Binder mutations against a VapC ribonuclease

A methionine on a strand near the start of the target chain lies in the middle of this site, where a helix, a loop and a strand of the binder meet. The target is a bacterial PIN domain ribonuclease of the VapC toxin family, and the design is a 68-residue minibinder. All structures and outcomes here are computed predictions, plausible but untested by experiment.

Target sequence: MRITMPKKSDLFVDTSGWACYLMKDEDETHSLVAAFVQSMLKKRRHLVTTNYVIAELVALLSSRYHLSRNRVIAGINEIRRDARIEIVHIDQTLDEEAWTLLEKRHDKEWSLVDTSSFVVMECFKITQAVTTDHHFSQAGLEQIPESIRKFR

Starting binder: MEDLALDFYIFLLGHGPDEEVEFDVDLLRRYNDHPREALAEIIRQGDEVAARYFRAFVEEMERRRRAQ

The two are predicted to dock like this:
Amino acid sequence: MRITMPKKSDLFVDTSGWACYLMKDEDETHSLVAAFVQSMLKKRRHLVTTNYVIAELVALLSSRYHLSRNRVIAGINEIRRDARIEIVHIDQTLDEEAWTLLEKRHDKEWSLVDTSSFVVMECFKITQAVTTDHHFSQAGLEQIPESIRKFR
Amino acid sequence: MEDLALDFYIFLLGHGPDEEVEFDVDLLRRYNDHPREALAEIIRQGDEVAARYFRAFVEEMERRRRAQ
């Protein structure tokens, strides 16, 4: 079996990737993802995410992880304030492209956050996402750390 | 025991290679405890890109073992 590692690019981080990073002690998956993100930041890799992902993350941290308002804000501020992390603000053009993709793929259970992420990744020529969401693999994108686990 | 192919894959992820790197997982698993022999075989097969990155990986592994 031959494996192809693509030429390096920026890394996309979606909602589940950030949740794992911020909640590293929740379980082994969270710890693995958090360690990978921390390693990439130490190596000064450019990380990319979107304001749609941030909005989804705020809701997720509150509803699923039951974080207080102050802890949610602190976690998001850590992301917003890091120069190595670019938050792409979805404008009308990107939103319309994401909506068109959502409508076109009736056969997928992709959210608008997913399709906006895919559109941004294409614009930035990013093929690797830090995520536990299998929708990224369905879109032909590499999920980290799922790609690591598939070797086992 | 460690999985040589997995460890090389993780090494490539962390380094973010400057070019596409293709490698043979079955080869690396056949030489799982013998990374220098795996490197020699990659070189014999003429896989120059894989050899370059795998050599860097092996040297890093050896460096870390000596530091511990």

Each candidate is made from, and compared with, the parent sequence, meaning the best design so far. Mutations are always in the binder.

1. Binder L12, in the first helix, rests against target M5. What does L to Y at position 12 do to affinity? Result: It lowers predicted affinity sharply, and no reliable binding arrangement emerges. The space beside M5 probably suits leucine better than a larger ring with a polar tip.

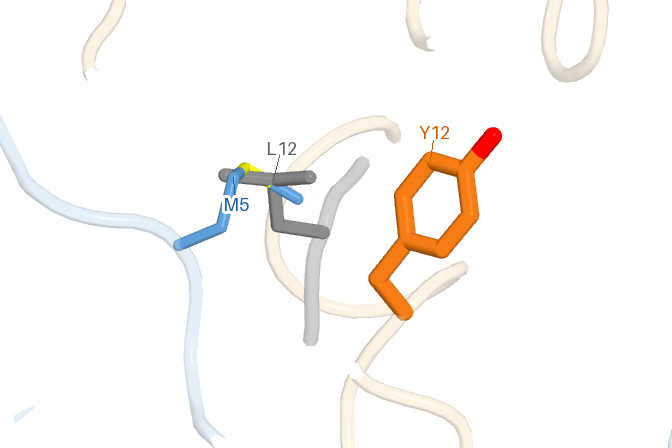
L to Y at position 12 beside target M5, with the old side chain gray, the new one orange and target residues blue. Dashes in these pictures mark polar contacts in a single prediction; some don't hold up in repeat predictions, and the text doesn't count them.

2. Binder G16, in a loop, only grazes target K8 and R45. Is G to Y at position 16 bad news for binding? Result: Yes, predicted binding suffers badly. The binder cannot be placed with confidence, perhaps because this turn needs glycine's small size or backbone freedom.

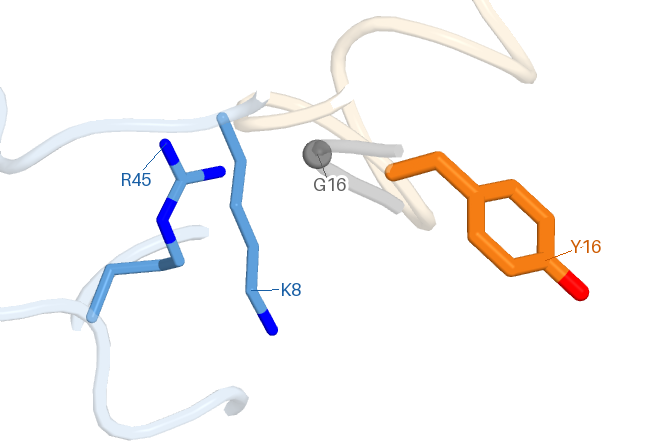
G to Y at position 16, overlaid on the parent's pose near target K8 and R45.

3. Binder D3, in the opening loop, brushes target F151. Does D to Y at position 3 reduce the hold on the target? Result: Yes, the predicted hold is greatly reduced, with no dependable pose. So faint an original contact does not explain the loss.

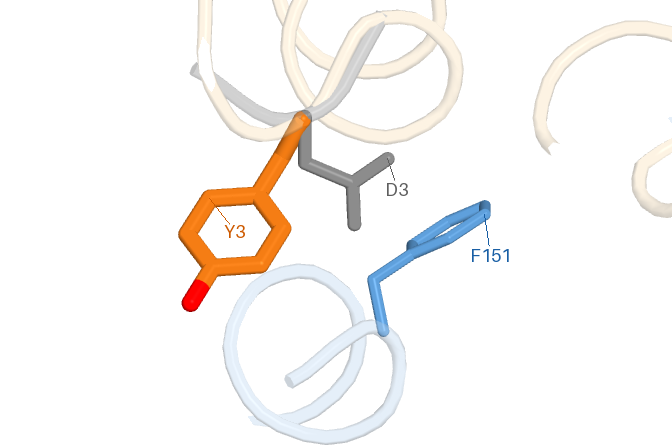
D to Y at position 3, overlaid on the parent's pose near target F151.

4. Binder F23, on the strand, lies against target I3 and pairs with its backbone. What does F to Q at position 23 do to affinity? Result: Predicted affinity falls steeply, and the complex becomes uncertain. Glutamine can make the same backbone hydrogen bond, so the missing hydrophobic ring is the likely cause.

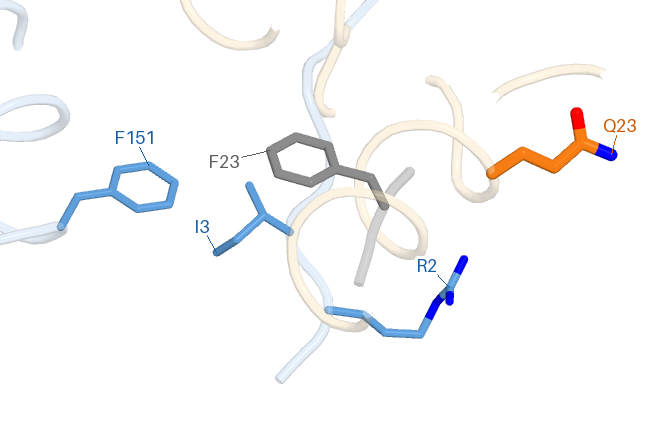
F to Q at position 23, overlaid on the parent's pose near target R2, I3 and F151.

5. Binder M1 has no lasting target contact, while G14, in the first helix, skims target M40, K43 and R45. Are M to P at position 1 and G to I at position 14 bad news for binding? Result: No, predicted binding rises, and this becomes the parent sequence. I14 meets target F36, S39 and K43, and its backbone hydrogen bonds to R45. Binder H15 gains contact with target K43, while binder Y9 loses target I3. Since P1 makes no steady contact, isoleucine filling vacant space is the likelier cause, though neither mutation is tested alone.

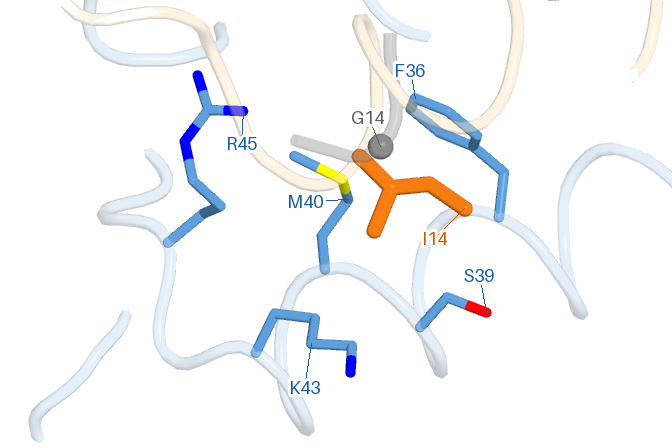
G to I at position 14, with target F36, S39, M40, K43 and R45.

6. Binder H15 ends the first helix and leans on target K43. Does H to N at position 15 reduce the hold? Result: No, the modelled hold becomes firmer, and the mutation is kept. N15 touches the same lysine, so the contacts offer no clear explanation, although a small neutral amide may sit more comfortably beside a positive charge.

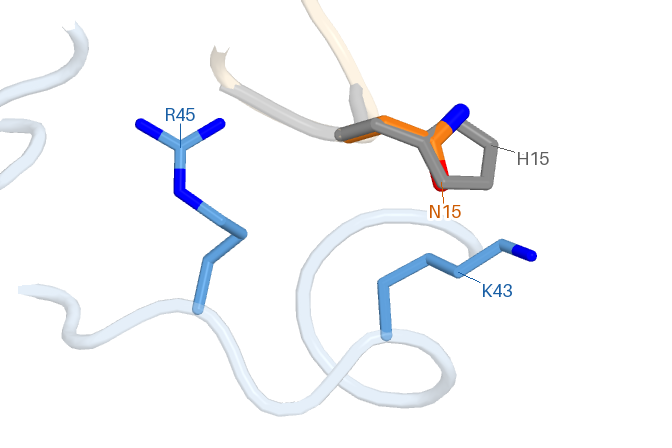
H to N at position 15, with target K43 and R45.

7. Binder L13, in the first helix, nestles among target M5, F36 and I148, while binder loop residue E19 grazes target M5, P6 and K7. What do L to V at position 13 and E to Q at position 19 do to affinity? Result: They lower predicted affinity. V13 trades target I148 for I144, and Q19 stays peripheral. Binder L6 and I10 gain hydrophobic contacts, but binder D18 loses its salt bridge to target K8. Shorter valine may fit less well, though the two mutations cannot be separated.

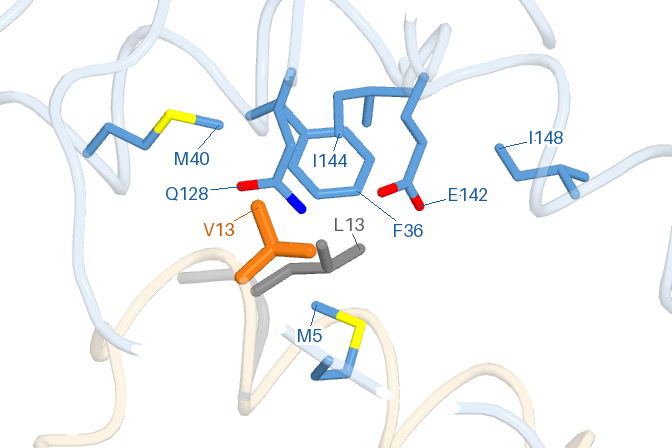
L to V at position 13, with target residues including M5, F36, I144 and I148.

8. Binder L6, in the first helix, touches target F151, and binder D18, in the loop, forms a salt bridge with target K8. Are L to E at position 6 and D to E at position 18 bad news for binding? Result: No, computed binding improves, and both enter the parent sequence. E6 reaches target I148 as well as F151, and E18 lies along K8 while keeping the bridge. Binder I10 gains target F36, binder L13 gains target I144, and binder N15 hydrogen bonds to target K43. Glutamate's reach may help at either position.

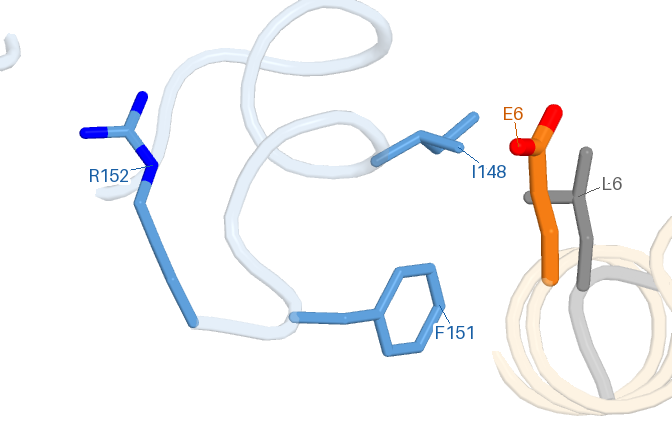
L to E at position 6, with target I148, F151 and R152.

9. Binder E41, in the third helix, makes no steady target contact. Does E to Y at position 41 reduce the hold? Result: No, the predicted hold is about the same, and the parent sequence stays. Y41 is also off the interface. The salt bridge from binder D47 to target R2 disappears, suggesting that it is dispensable.

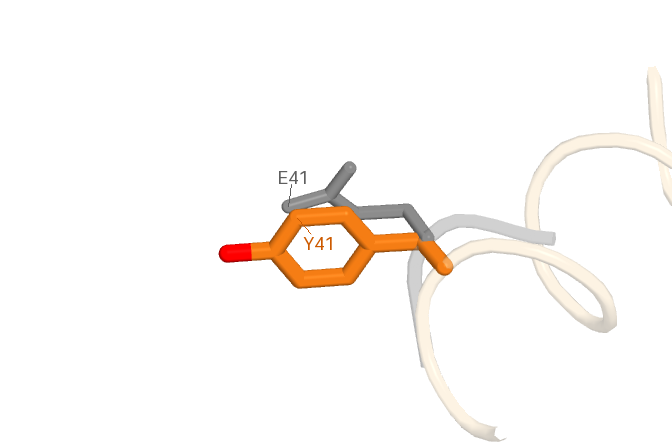
E to Y at position 41, with no target residue near enough to draw.

10. Binder E6 touches target I148 and F151, and binder L13 sits against target M5, F36 and I144. What do E to L at position 6 and L to E at position 13 do to affinity? Result: Expected affinity drops sharply. L6 touches target S147 and F151. E13 hydrogen bonds to the backbone of target E146 but sits near the negative E142, and binder Y9, I10 and N15 lose packing contacts. Earlier parents tolerate L6, so repulsion and a charge in hydrophobic surroundings at position 13 are the likelier problems.

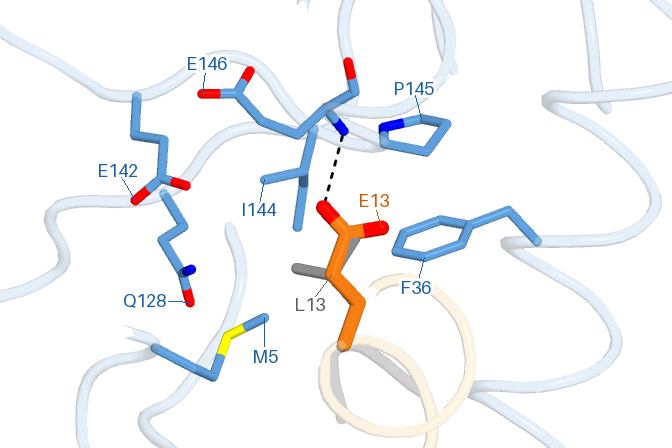
L to E at position 13, with target residues including M5, F36, E142 and E146.

11. Binder E6 lies against target I148 and F151, while binder D26, in the second helix, hydrogen bonds to the backbone of target M1. Are E to V at position 6 and D to W at position 26 bad news for binding? Result: Yes, modelled binding suffers greatly. The binder adopts a different pose in which neither new residue keeps a target contact. Valine's poor fit to helices or tryptophan's bulk could be responsible.

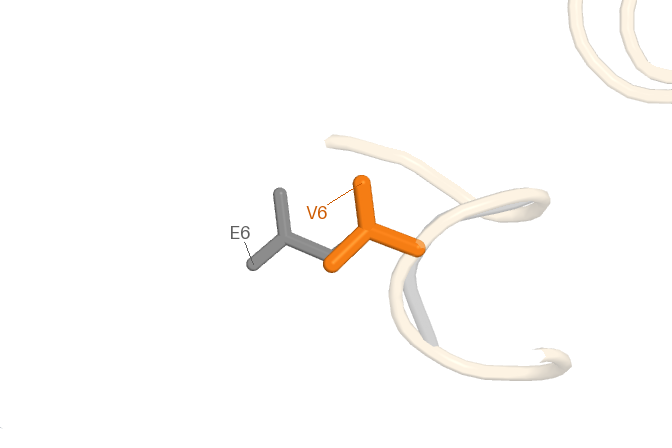
E to V at position 6, with the parent binder laid onto the new pose and no target residue near enough to draw.

12. Binder I10, in the first helix, contacts target F36 and I148, and binder D26 bonds to the backbone of target M1. Do I to L at position 10 and D to P at position 26 reduce the hold? Result: Yes, the predicted hold is reduced. L10 keeps the same partners, while P26 touches M1 without the hydrogen bond. Losing that bond is a plausible cause, though leucine's different shape may also matter.

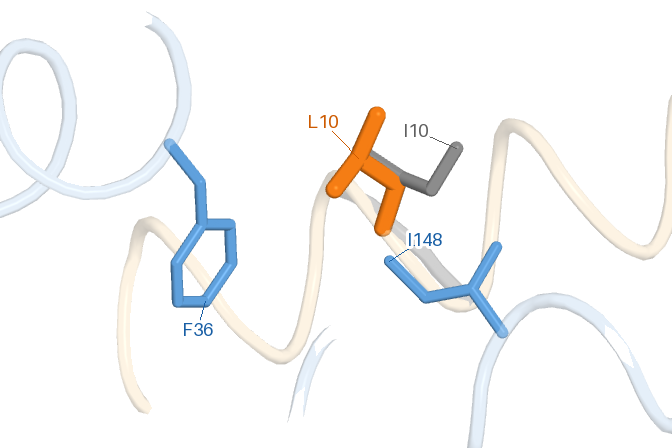
I to L at position 10, with target F36 and I148.

13. In the binder's first helix, A5 just reaches target F151, and its neighbor E6 rests on target I148 and F151. What do A to L at position 5 and E to D at position 6 do to affinity? Result: They lower predicted affinity greatly. L5 settles against F151, while D6 leaves I148 and F151 for a salt bridge with target R152. Binder N15 also stops packing against target K43. The new contacts apparently fail to replace the old, but neither mutation can be singled out.

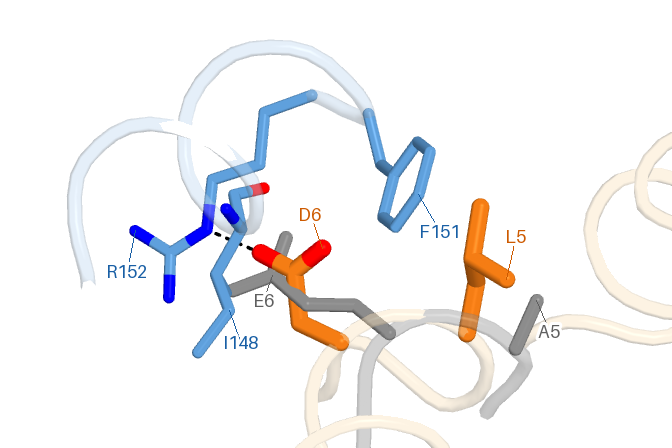
A to L at position 5 and E to D at position 6, with target I148, F151 and R152.

14. Binder A38, in the third helix, has no lasting contact with the target. Is A to L at position 38 bad news for binding? Result: Yes, predicted binding suffers. L38 stays off the interface, binder Y9 and I14 gain contacts, and binder D47 loses its bridge to target R2. Candidate 9 loses that bridge harmlessly, so the contacts leave this decline unexplained.

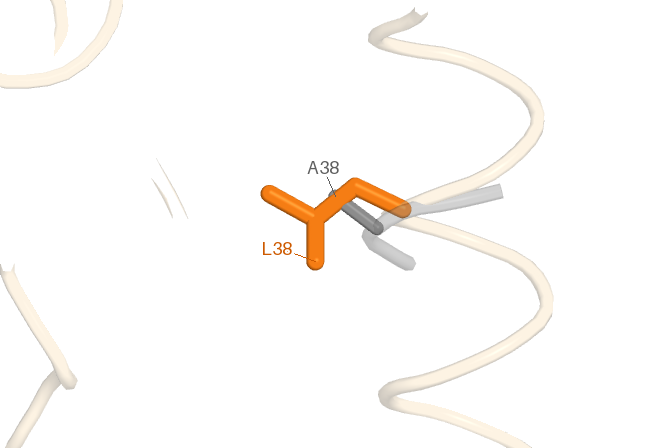
A to L at position 38, with no target residue near enough to draw.

15. Binder L13 fits against target M5, F36 and I144, and binder E18 pairs with target K8. Do L to K at position 13 and E to D at position 18 reduce the hold? Result: Yes, the computed hold is far weaker, with no trustworthy pose. Earlier parents carry D18, so suspicion falls mainly on placing lysine's charge among hydrophobic residues.

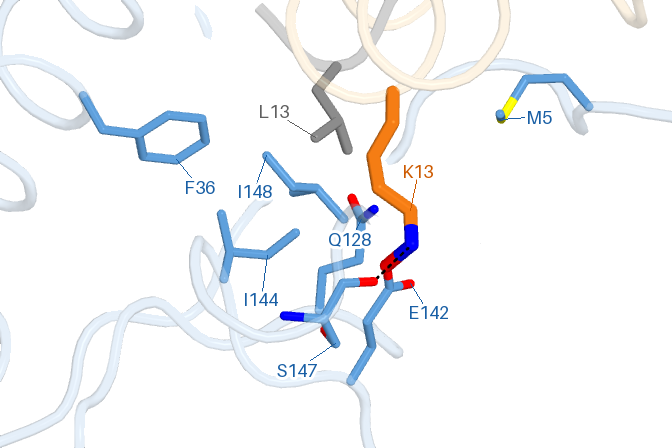
L to K at position 13, with target residues including M5, F36, E142 and I144.

16. Binder L13 has those same neighbors, and binder E20, in the loop, touches target T4. What do L to K at position 13 and E to A at position 20 do to affinity? Result: Predicted affinity falls steeply. K13 forms a salt bridge with target E142 but leaves F36, and A20 only skims T4. Binder I10 also loses F36, and binder N15 loses its hydrogen bond to target K43. A charge pair seems a poor substitute for hydrophobic packing here, though A20 may share the blame.

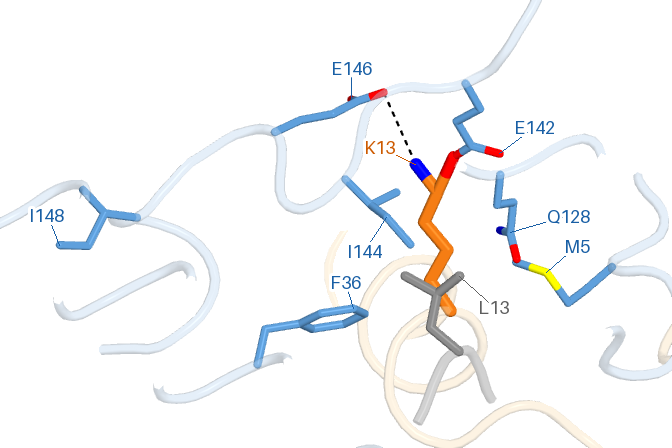
L to K at position 13, with target residues including F36, E142, I144 and E146.

17. Binder Y9, in the first helix, contacts target I3, M5, I148 and F151 and hydrogen bonds to E142. Binder D24, on the strand, brushes target M1 and R2. Are Y to T at position 9 and D to M at position 24 bad news for binding? Result: Yes, predicted binding suffers severely, and no convincing complex forms. Threonine is probably too short to replace the ring or reach E142, although its effect is not isolated.

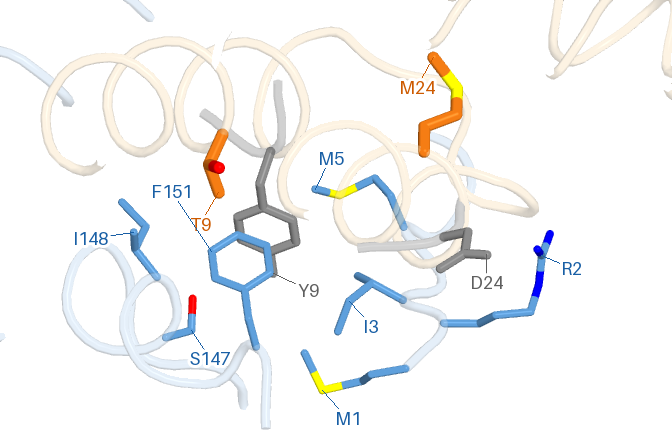
Y to T at position 9 and D to M at position 24, overlaid on the parent's pose near target M1, R2, I3, M5, I148 and F151.

18. Binder Y9 spans that same hydrophobic patch, and binder G16 lightly touches target K8 and R45. Do Y to Q at position 9 and G to A at position 16 reduce the hold? Result: Yes, the expected hold is much weaker, and the binder's placement is uncertain. Losing the ring or restricting the turn could each account for this, in line with candidates 17 and 2.

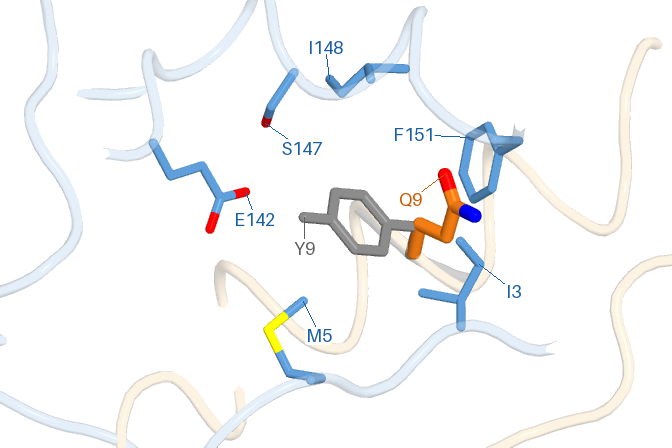
Y to Q at position 9, overlaid on the parent's pose near target I3, M5, E142, I148 and F151.

19. Binder E19, in the loop, grazes target M5 and K7. What does E to D at position 19 do to affinity? Result: It leaves predicted affinity essentially unchanged, and the parent sequence stays. D19 only brushes target M5, P6 and K7, so a shorter side chain with the same charge probably matters little.

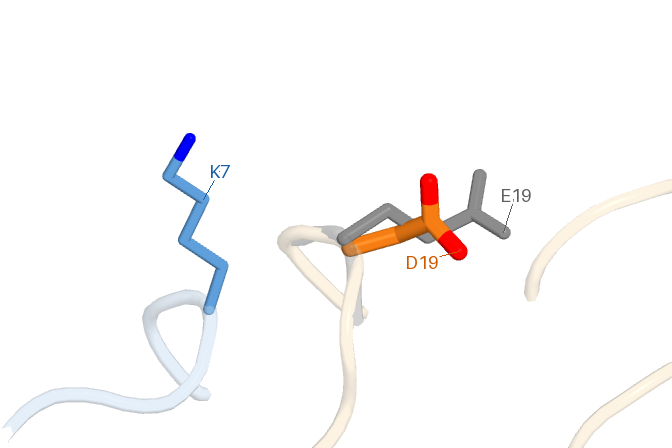
E to D at position 19, with target K7.

The best design overall is candidate 8, predicted to bind far better than the start. It carries M to P at position 1, L to E at position 6, G to I at position 14, H to N at position 15 and D to E at position 18.

Final binder: PEDLAEDFYIFLLINGPEEEVEFDVDLLRRYNDHPREALAEIIRQGDEVAARYFRAFVEEMERRRRAQ

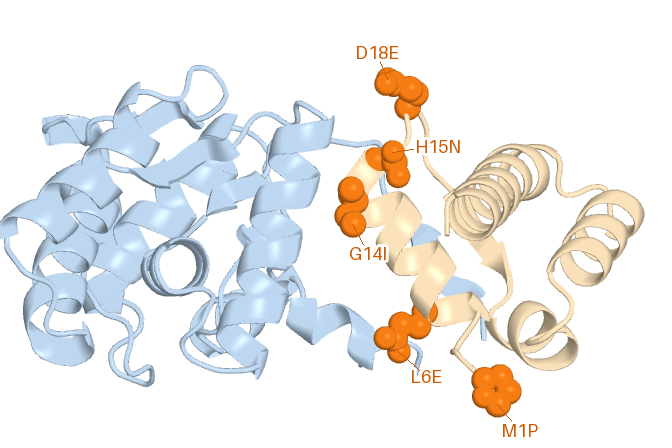
The whole final complex, with the target pale blue, the binder pale orange and side chains that differ from the start as orange spheres.

What does this target want from a binder? The predictions favor a helix that covers the hydrophobic surface of target I3, M5, F36, I144, I148 and F151. On the binder, that means tyrosine at position 9, also bonding to target E142, leucines at 12 and 13, and isoleucines at 10 and 14. Alongside, binder V21, F23 and V25 pair with the backbone of target M5, I3 and M1, with a hydrophobic ring preferred at 23.

At the rim, the predictions favor polar side chains of suitable reach: binder E6 against target I148 and F151, and binder N15, E18, E22 and D26 meeting target K43, K8, R2 and the M1 backbone, respectively. They argue against a charge at binder position 13, a smaller polar residue at 9, a bulky ring at 12, and replacing G16, though several of these lessons rest on paired mutations. Positions 19 and 41 tolerate the changes tried, but larger residues at 3 and 38 weaken predicted binding even though the originals have little or no target contact.